Mutating a minibinder against the GOLD domain of Patellin-2

The target is the GOLD domain of Arabidopsis thaliana Patellin-2: EDGVTEAVVKSTSKYTIDLPATEGSTLSWELRVLGADVSYGAQFEPSNEASYTVIVSKNRKVGLTDEPVITDSFKASEAGKVVITIDNQTFKKKKVLYRSKT

The starting design is a 74-residue minibinder: SERLRRLWEEFRRLLRENPDGFRDDDLRERFQSLVRAALEHPDREIPGRDGGPNYSLEEALERVLERILAEARQ

The two are predicted to dock like this:
């Protein structure tokens, strides 16, 4: 069992990955975009509407010429989810491969 | 920051004089959430509204404390 999830990011489209987290847990993830040339960002969205979203990683261009493996982690102070955004503003579809661990 | 420290000291005084502190449950939840987030992630930011600039958890704490104290003075 490899635990890797595969998804297509259509041309001129965004794809989001929701990674649920319980209070006090640490989420880690790694991902790679086949086809490269996408933007990557991540933020933590608490389940409680009164709570504040926290930036995990600011949106940035990744993989301009290669297909790097992106790794990151976040310790959730309250229940919620990490929301990862892969933004493909190119005219070619891309494939994202990712896995997560708590 | 010096401003956050002064606000924090006033907040502690408010709680000492009035242990039931806040009347606004929403404001209390926001404060508690910010404190927990700031303890775990002191250097992280909150996304700005409507494409505006991000702001620090410290700035968010200052704003919430100012509001708590302003309501207490009424």
């Amino acid at each position: 069992e490899d635990g890797v999830t595969e998804a297509v990011v259509k041309s001129t489209s965004k794809y989001t990955i929701d990674l649920p987290a319980t209070e006090g847990s640490t989420l880690s993830w790694e991902l790679r975009v086949l086809g490269a040339d996408v933007s990557y960002g991540a933020q933590f969205e608490p389940s409680n509407e009164a709570s504040y979203t926290v930036i995990v990683s600011k949106n940035r261009k990744v993989g301009l010429t290669d297909e790097p493996v992106i790794t990151d982690s976040f310790k959730a102070s309250e229940a919620g989810k990490v929301v990862i955004t892969i933004d493909n503003q190119t005219f070619k579809k891309k494939k994202v491969l990712y896995r997560s661990k708590t | 920051s010096e401003r956050l420290r002064r606000l924090w000291e006033e907040f502690r005084r408010l709680l000492r004089e009035n242990p039931d502190g806040f009347r606004d449950d929403d404001l209390r939840e926001r404060f508690q959430s910010l404190v927990r987030a700031a303890l775990e992630h002191p250097d992280r930011e909150i996304p700005g509204r409507d494409g505006g600039p991000n702001y620090s958890l410290e700035e968010a704490l200052e704003r919430v404390l100012e509001r708590i104290l302003a309501e207490a003075r009424q």

Every structure and outcome here is a computer prediction, with nothing measured at the bench.

The site centres on a target loop that carries S51 and Y52 into a strand at V54 and I55, with F74 and K75 alongside. From the binder's second helix, R30 and L34 lean on Y52, S33 hydrogen-bonds to S51 and E78, and E40 forms a salt bridge with K75. The binder's H41 and R44 reach F74 from the following loop, and its first strand, E45 to P47, runs beside the target's. Each mutant is built on the best design so far, the parent, and every swap is in the binder.

The first swap, I46→V, is predicted to stabilize the complex. This strand residue loses a methyl group but still rests on the target's Y52, while the binder's E29 gains a hydrogen bond to N48. Perhaps the smaller side chain lets the surfaces settle together. This mutant becomes the parent.

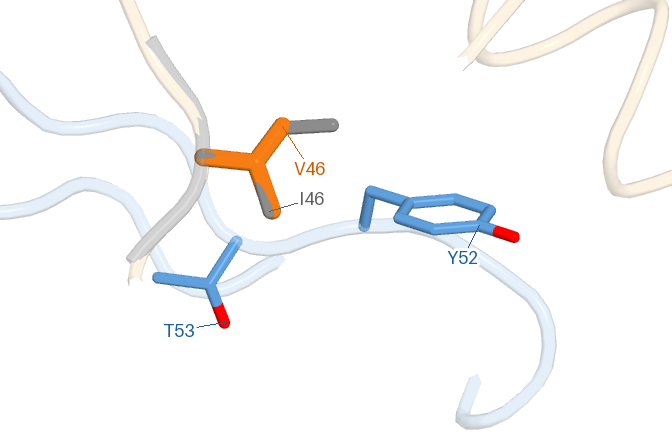
I46→V beside target Y52 and T53, with the old side chain gray, the new one orange and target residues blue. Dashes in these pictures mark polar contacts in a single prediction; the text counts only contacts that most of the models share.

With S33→V, A37→E and V46→Q in place, the binder is expected to fall far short of the parent. No reliable bound arrangement emerges. Valine lacks the hydroxyl that S33 offers to the target's S51 and E78, glutamate adds bulk and charge where A37 grazes V54 and S77, and glutamine puts a polar group by Y52. Any of these could be responsible.

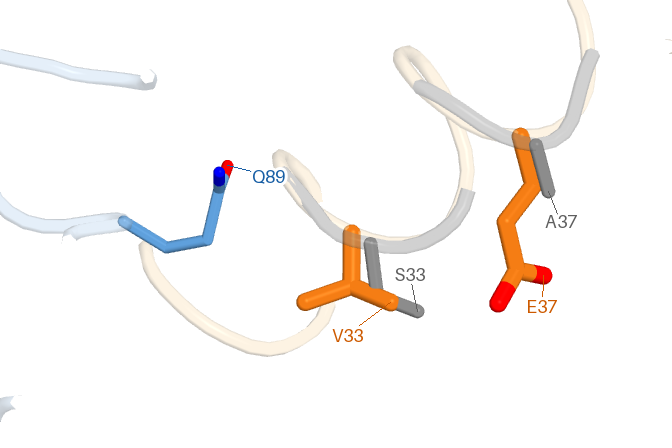
S33→V and A37→E with target Q89, the old binder laid over the new pose.

Together, R44→M, P47→N and N54→M appear to have little effect on predicted binding. M44 keeps the contacts with the target's V54 and F74 but trades a hydrogen bond to the V56 backbone for packing. N47 gains a backbone hydrogen bond to T53, and M54 touches K58 as well as I55. Gains and losses may cancel, and the parent stays.

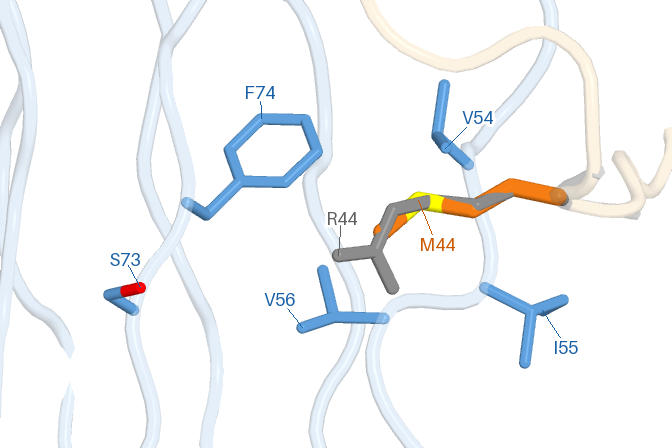
R44→M among target V54, I55, V56, S73 and F74.

Combining H41→K, R44→W and E45→I gives what is predicted to be a far poorer binder, with no dependable placement on the target. In the parent, these residues hydrogen-bond to the target backbone at K75, V56 and I55 respectively, and E45 also pairs with K58. The swaps probably disrupt this polar stretch, though their effects cannot be separated.

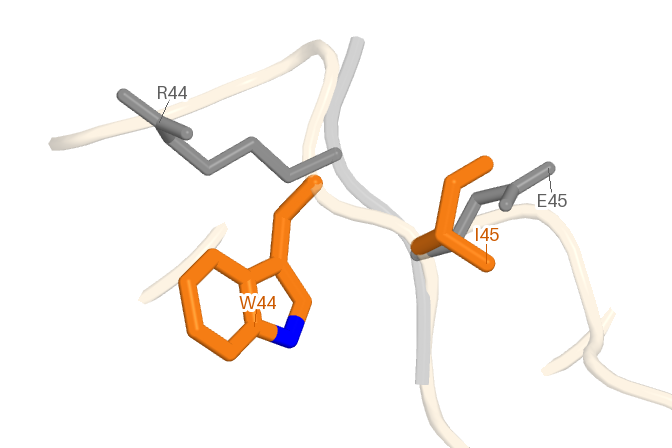
R44→W and E45→I, the old binder laid over the new pose, with no target residue near enough to draw.

As for H41→I, R44→W and V46→S, the binder ends up binding far worse in the prediction. Its position is again uncertain. Isoleucine cannot make a side-chain hydrogen bond to the target's K75, and serine offers Y52 little nonpolar surface. Rigid, bulky W44 is a suspect shared with the previous mutant, but neither isolates it.

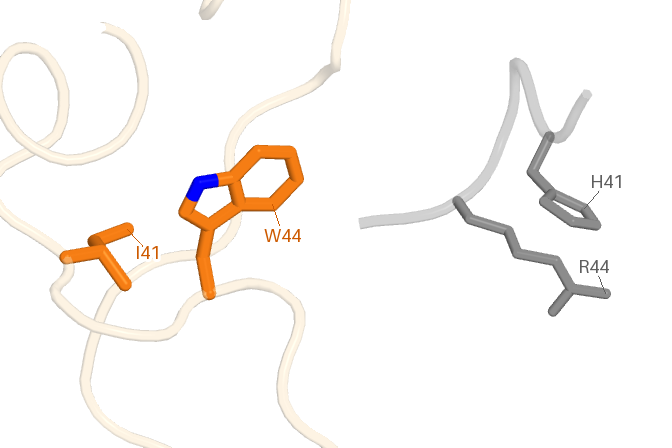
R44→W and H41→I, the old binder laid over the new pose, with no target residue in drawing range.

Predicted affinity for the L34→H mutant drops sharply. Leucine in the second helix presses against the ring of the target's Y52, and with histidine there is no convincing complex. This single swap suggests that the spot needs a nonpolar side chain and accommodates a polar ring poorly.

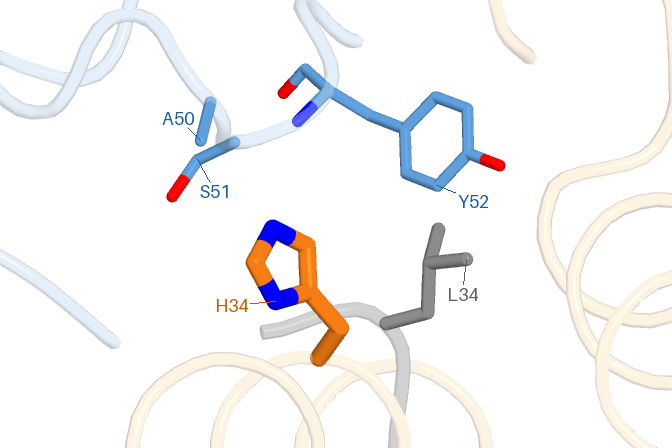
L34→H near target A50, S51 and Y52.

E29→Q is predicted to stabilize the complex slightly. Both side chains hydrogen-bond to the target's N48, so the contacts do not explain the difference. Shedding a negative charge near the target's E49 may help. Q29 joins V46 in the new parent.

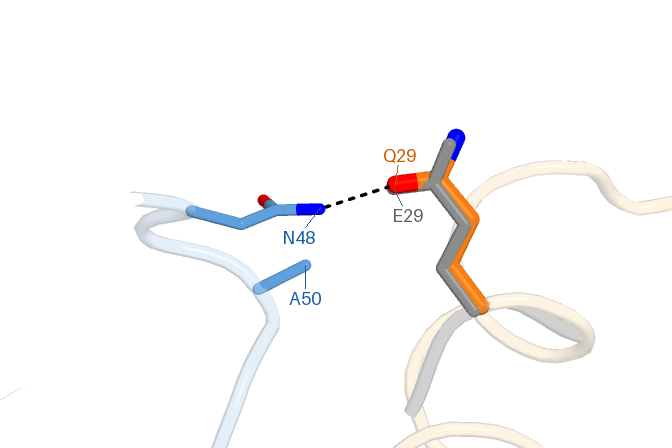
E29→Q next to target N48 and A50.

With E45→V in place, the modelled binder badly underperforms the parent and finds no trustworthy pose. E45 pairs its backbone with the target's I55 and its carboxylate with K58. Valine suits strands and could in principle keep the backbone bond, which points to the salt bridge as the important loss.

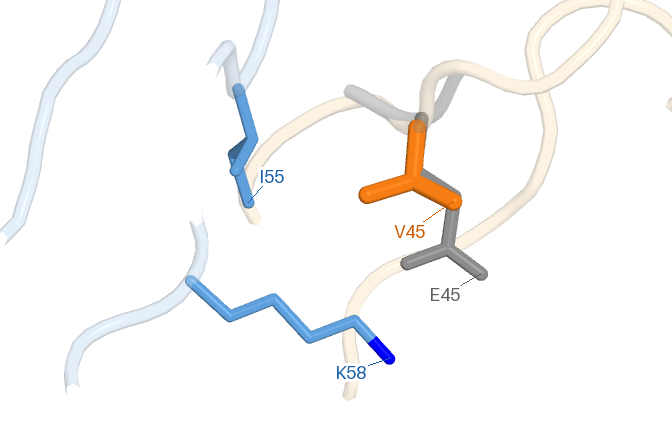
E45→V beside target I55 and K58.

R44→L appears to impair predicted binding. Leucine still touches the target's V54, but loses arginine's contact with F74 and its hydrogen bond to the V56 backbone. Polar contacts at the binder's S33 and R36 also shift. Reach may matter more than charge here, since the longer methionine keeps F74 and is tolerated in the earlier triple mutant.

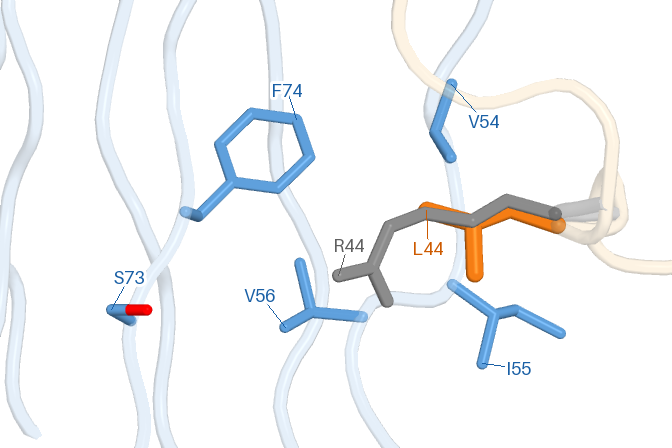
R44→L with target V54, I55, V56, S73 and F74.

A mutant carrying E40→S, H41→N and P47→L is expected to be on par with the parent. S40 gives up the salt bridge to the target's K75 and touches S77, while N41 preserves the F74 contact and the bond to the K75 backbone. L47 still lies against T53 and I55 and, having the backbone NH that proline lacks, adds a hydrogen bond to T53. None of these swaps is kept.

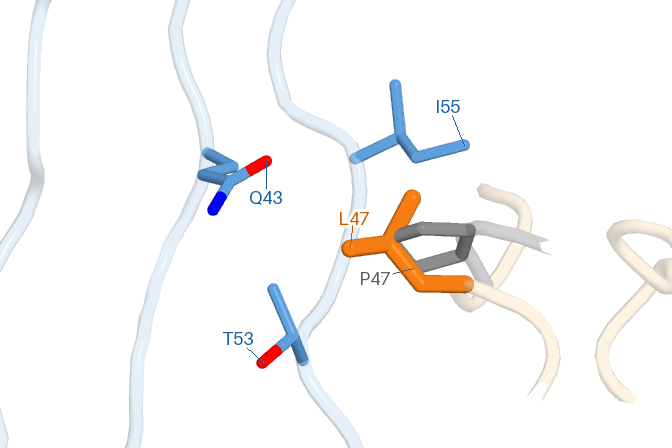
P47→L near target Q43, T53 and I55.

As for G48→A, predicted binding ends up far worse. Neither residue makes steady contact with the target, although the binder's R30 and N54 lose their contacts with A50 and I55. Glycine may permit a loop shape that alanine strains, but the contacts alone do not account for so large a drop.

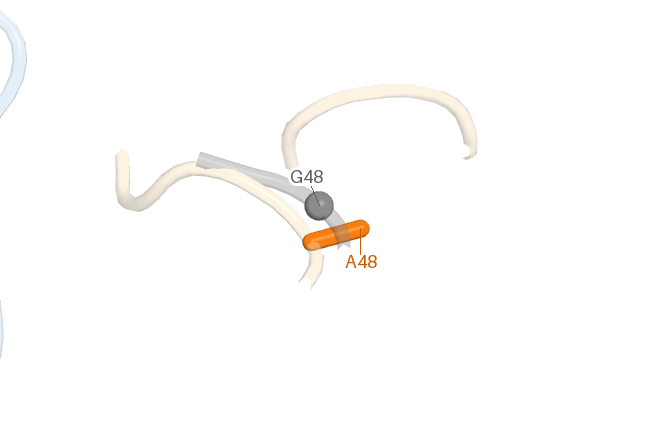
G48→A, with no target residue close enough to draw.

Predicted affinity for the R36→K mutant stays about the same. Lysine keeps this helix position's salt bridge to the target's E23, so either positive side chain seems to serve. The parent retains arginine.

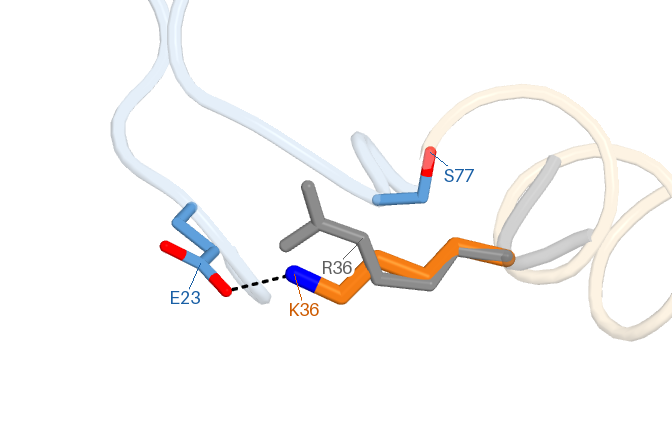
R36→K beside target E23 and S77.

R30→Q, P47→R and I68→M together are predicted to stabilize the complex greatly. Q30 stays against the target's Y52 and adds a hydrogen bond to it, while letting go of A50. R47 keeps the packing with T53 and I55, pairs its backbone with T53 and hydrogen-bonds to Q43. Nearby, the binder's V46 gains T53 and V54, and its R49 bonds to the A50 backbone. Position 68, in the third helix, makes no steady target contact before or after.

N47 and L47 also make the T53 bond, in mutants with no net gain, so that bond alone is probably not the explanation. Arginine's reach to Q43 may contribute, but the credit belongs to the set, and all three swaps pass into the new parent.

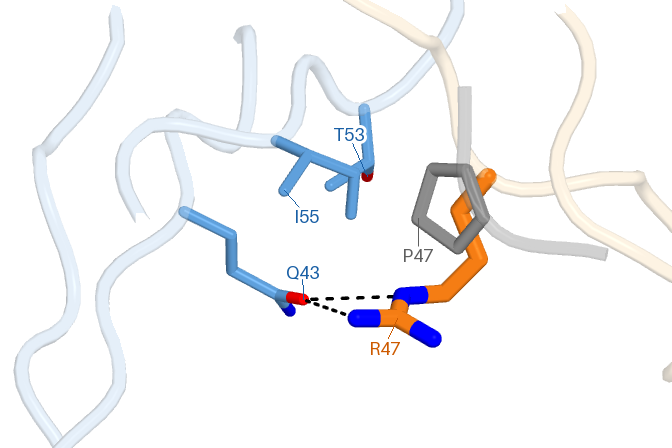
P47→R with target Q43, T53 and I55.

With A37→T, E40→I and G48→A in place, the binder is predicted to roughly match this parent, which stays. T37 settles against the target's V54 and hydrogen-bonds to S77, while I40 touches K75 and S77 without a salt bridge. A48 still has no steady target contact, yet its earlier penalty does not show. Either the accompanying swaps or the new parent could be compensating.

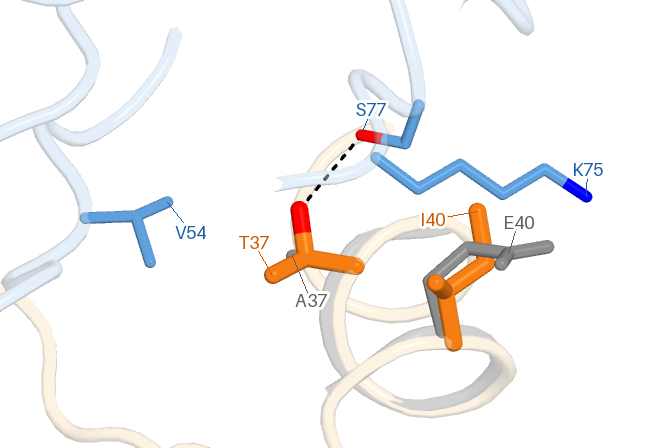
E40→I and A37→T near target V54, K75 and S77.

A37→T alone appears to have no real effect on computed binding. Threonine makes fuller contact with the target's V54 than alanine does, but other contacts slip, including the salt bridge from the binder's R36 to E23. There seems to be room for a little extra bulk without any reward for it, and alanine remains.

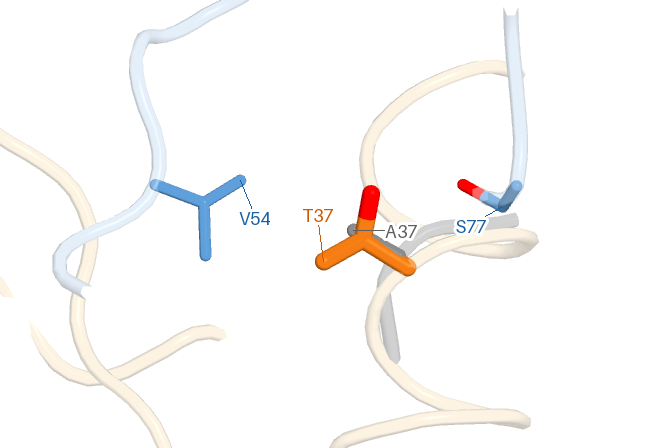
A37→T beside target V54 and S77.

The reversal Q30→R is expected to make a slightly poorer binder than the parent. Arginine still leans on the target's Y52 but loses the hydrogen bond. Glutamine therefore seems to supply a small part of the earlier large gain, leaving most to R47, M68 or their combination.

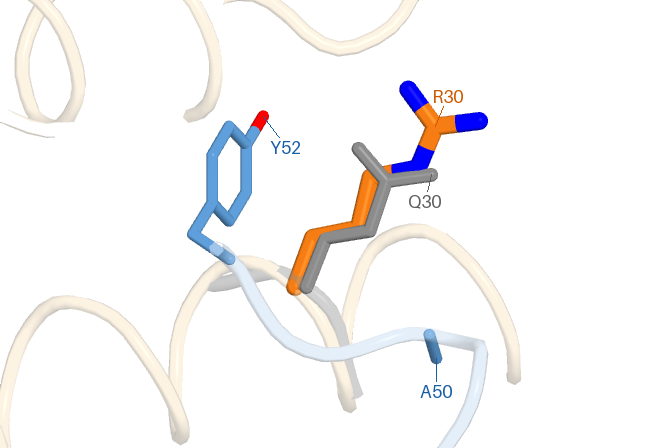
Q30→R next to target A50 and Y52.

As for G48→A alone on the current parent, the binder ends up with about the same predicted binding. Alanine again makes no steady target contact and is not kept. The same swap is very costly before Q30, R47 and M68 arrive, so its effect depends on the background. Replacing the adjacent proline may have given the loop more freedom.

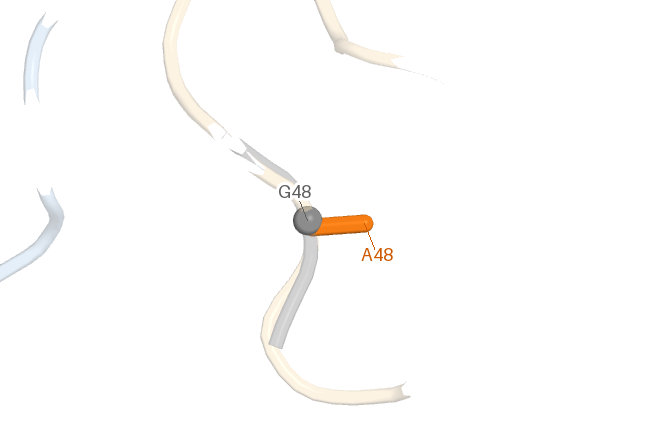
G48→A, with no target residue within drawing distance.

Predicted affinity for the N54→I mutant is essentially unchanged. Asparagine in the binder's second strand touches the target's I55, whereas isoleucine makes no lasting contact. That interaction looks dispensable, and the parent stands.

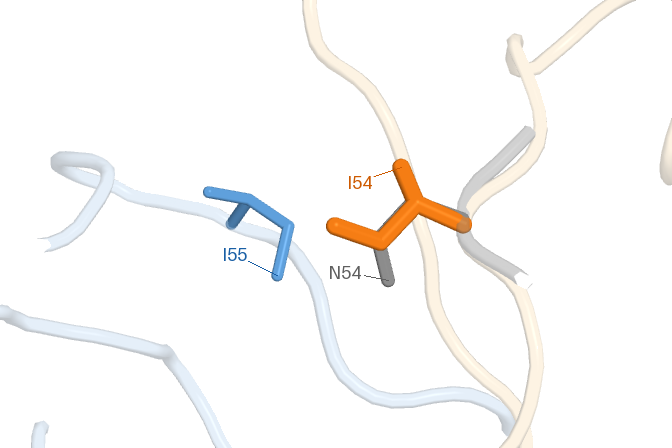
N54→I with target I55.

R49→F is predicted to destabilize the complex slightly. This loop arginine hydrogen-bonds to the target backbone at A50 and S51 and lies against A50 and Y52. Phenylalanine keeps only Y52, and the binder's V64 loses its own contact with that ring. The missing hydrogen bonds are a plausible cause, and R49 stays.

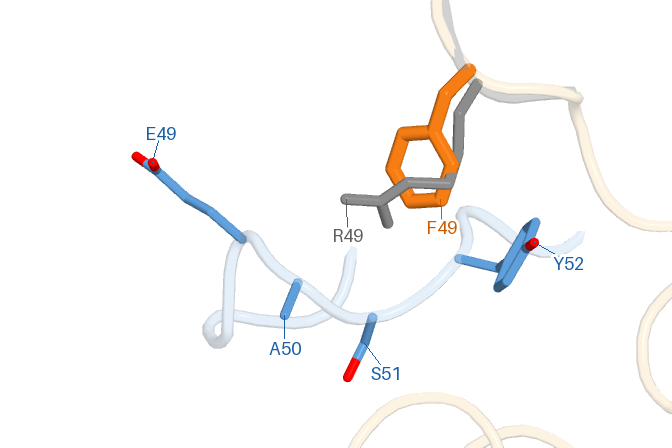
R49→F among target E49, A50, S51 and Y52.

The best design overall carries E29→Q, R30→Q, I46→V, P47→R and I68→M, and is predicted to bind far better than the start: SERLRRLWEEFRRLLRENPDGFRDDDLRQQFQSLVRAALEHPDREVRGRDGGPNYSLEEALERVLERMLAEARQ

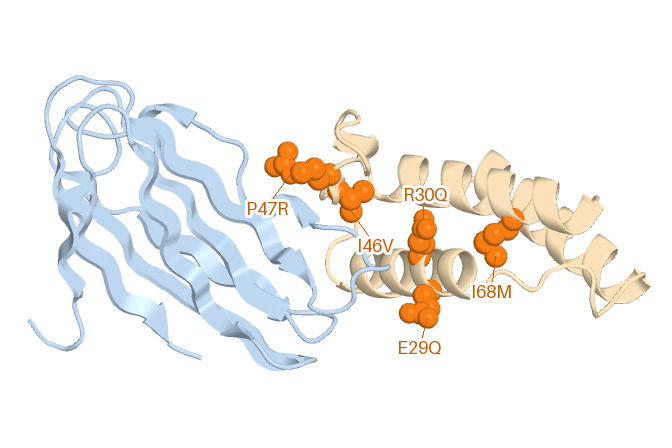
The final complex, with the target pale blue, the binder pale orange and side chains that differ from the start as orange spheres.

Against this target, the predictions favor a binder that surrounds Y52 and pairs with the strand that follows it. Around the ring, they prefer leucine at binder position 34 and a compact valine at 46, with small benefits from glutamine at 29 and 30 and arginine at 49. Along the strand, they favor glutamate at 45 facing the target's K58, and a long, flexible side chain at 44 that spans V54 and F74. Arginine at 47, bonding to T53 and Q43, belongs to the best combination, though its share is not separated from that of M68. Hydrogen-bonding side chains at 33 and 41 look worth keeping, on the evidence of combined swaps only.

Binder positions 36, 40 and 54 are more forgiving, and 37 accepts threonine. The predictions argue against histidine at 34, a nonpolar residue at 45, leucine or possibly tryptophan at 44, and alanine at 48 in a design that still has proline at 47.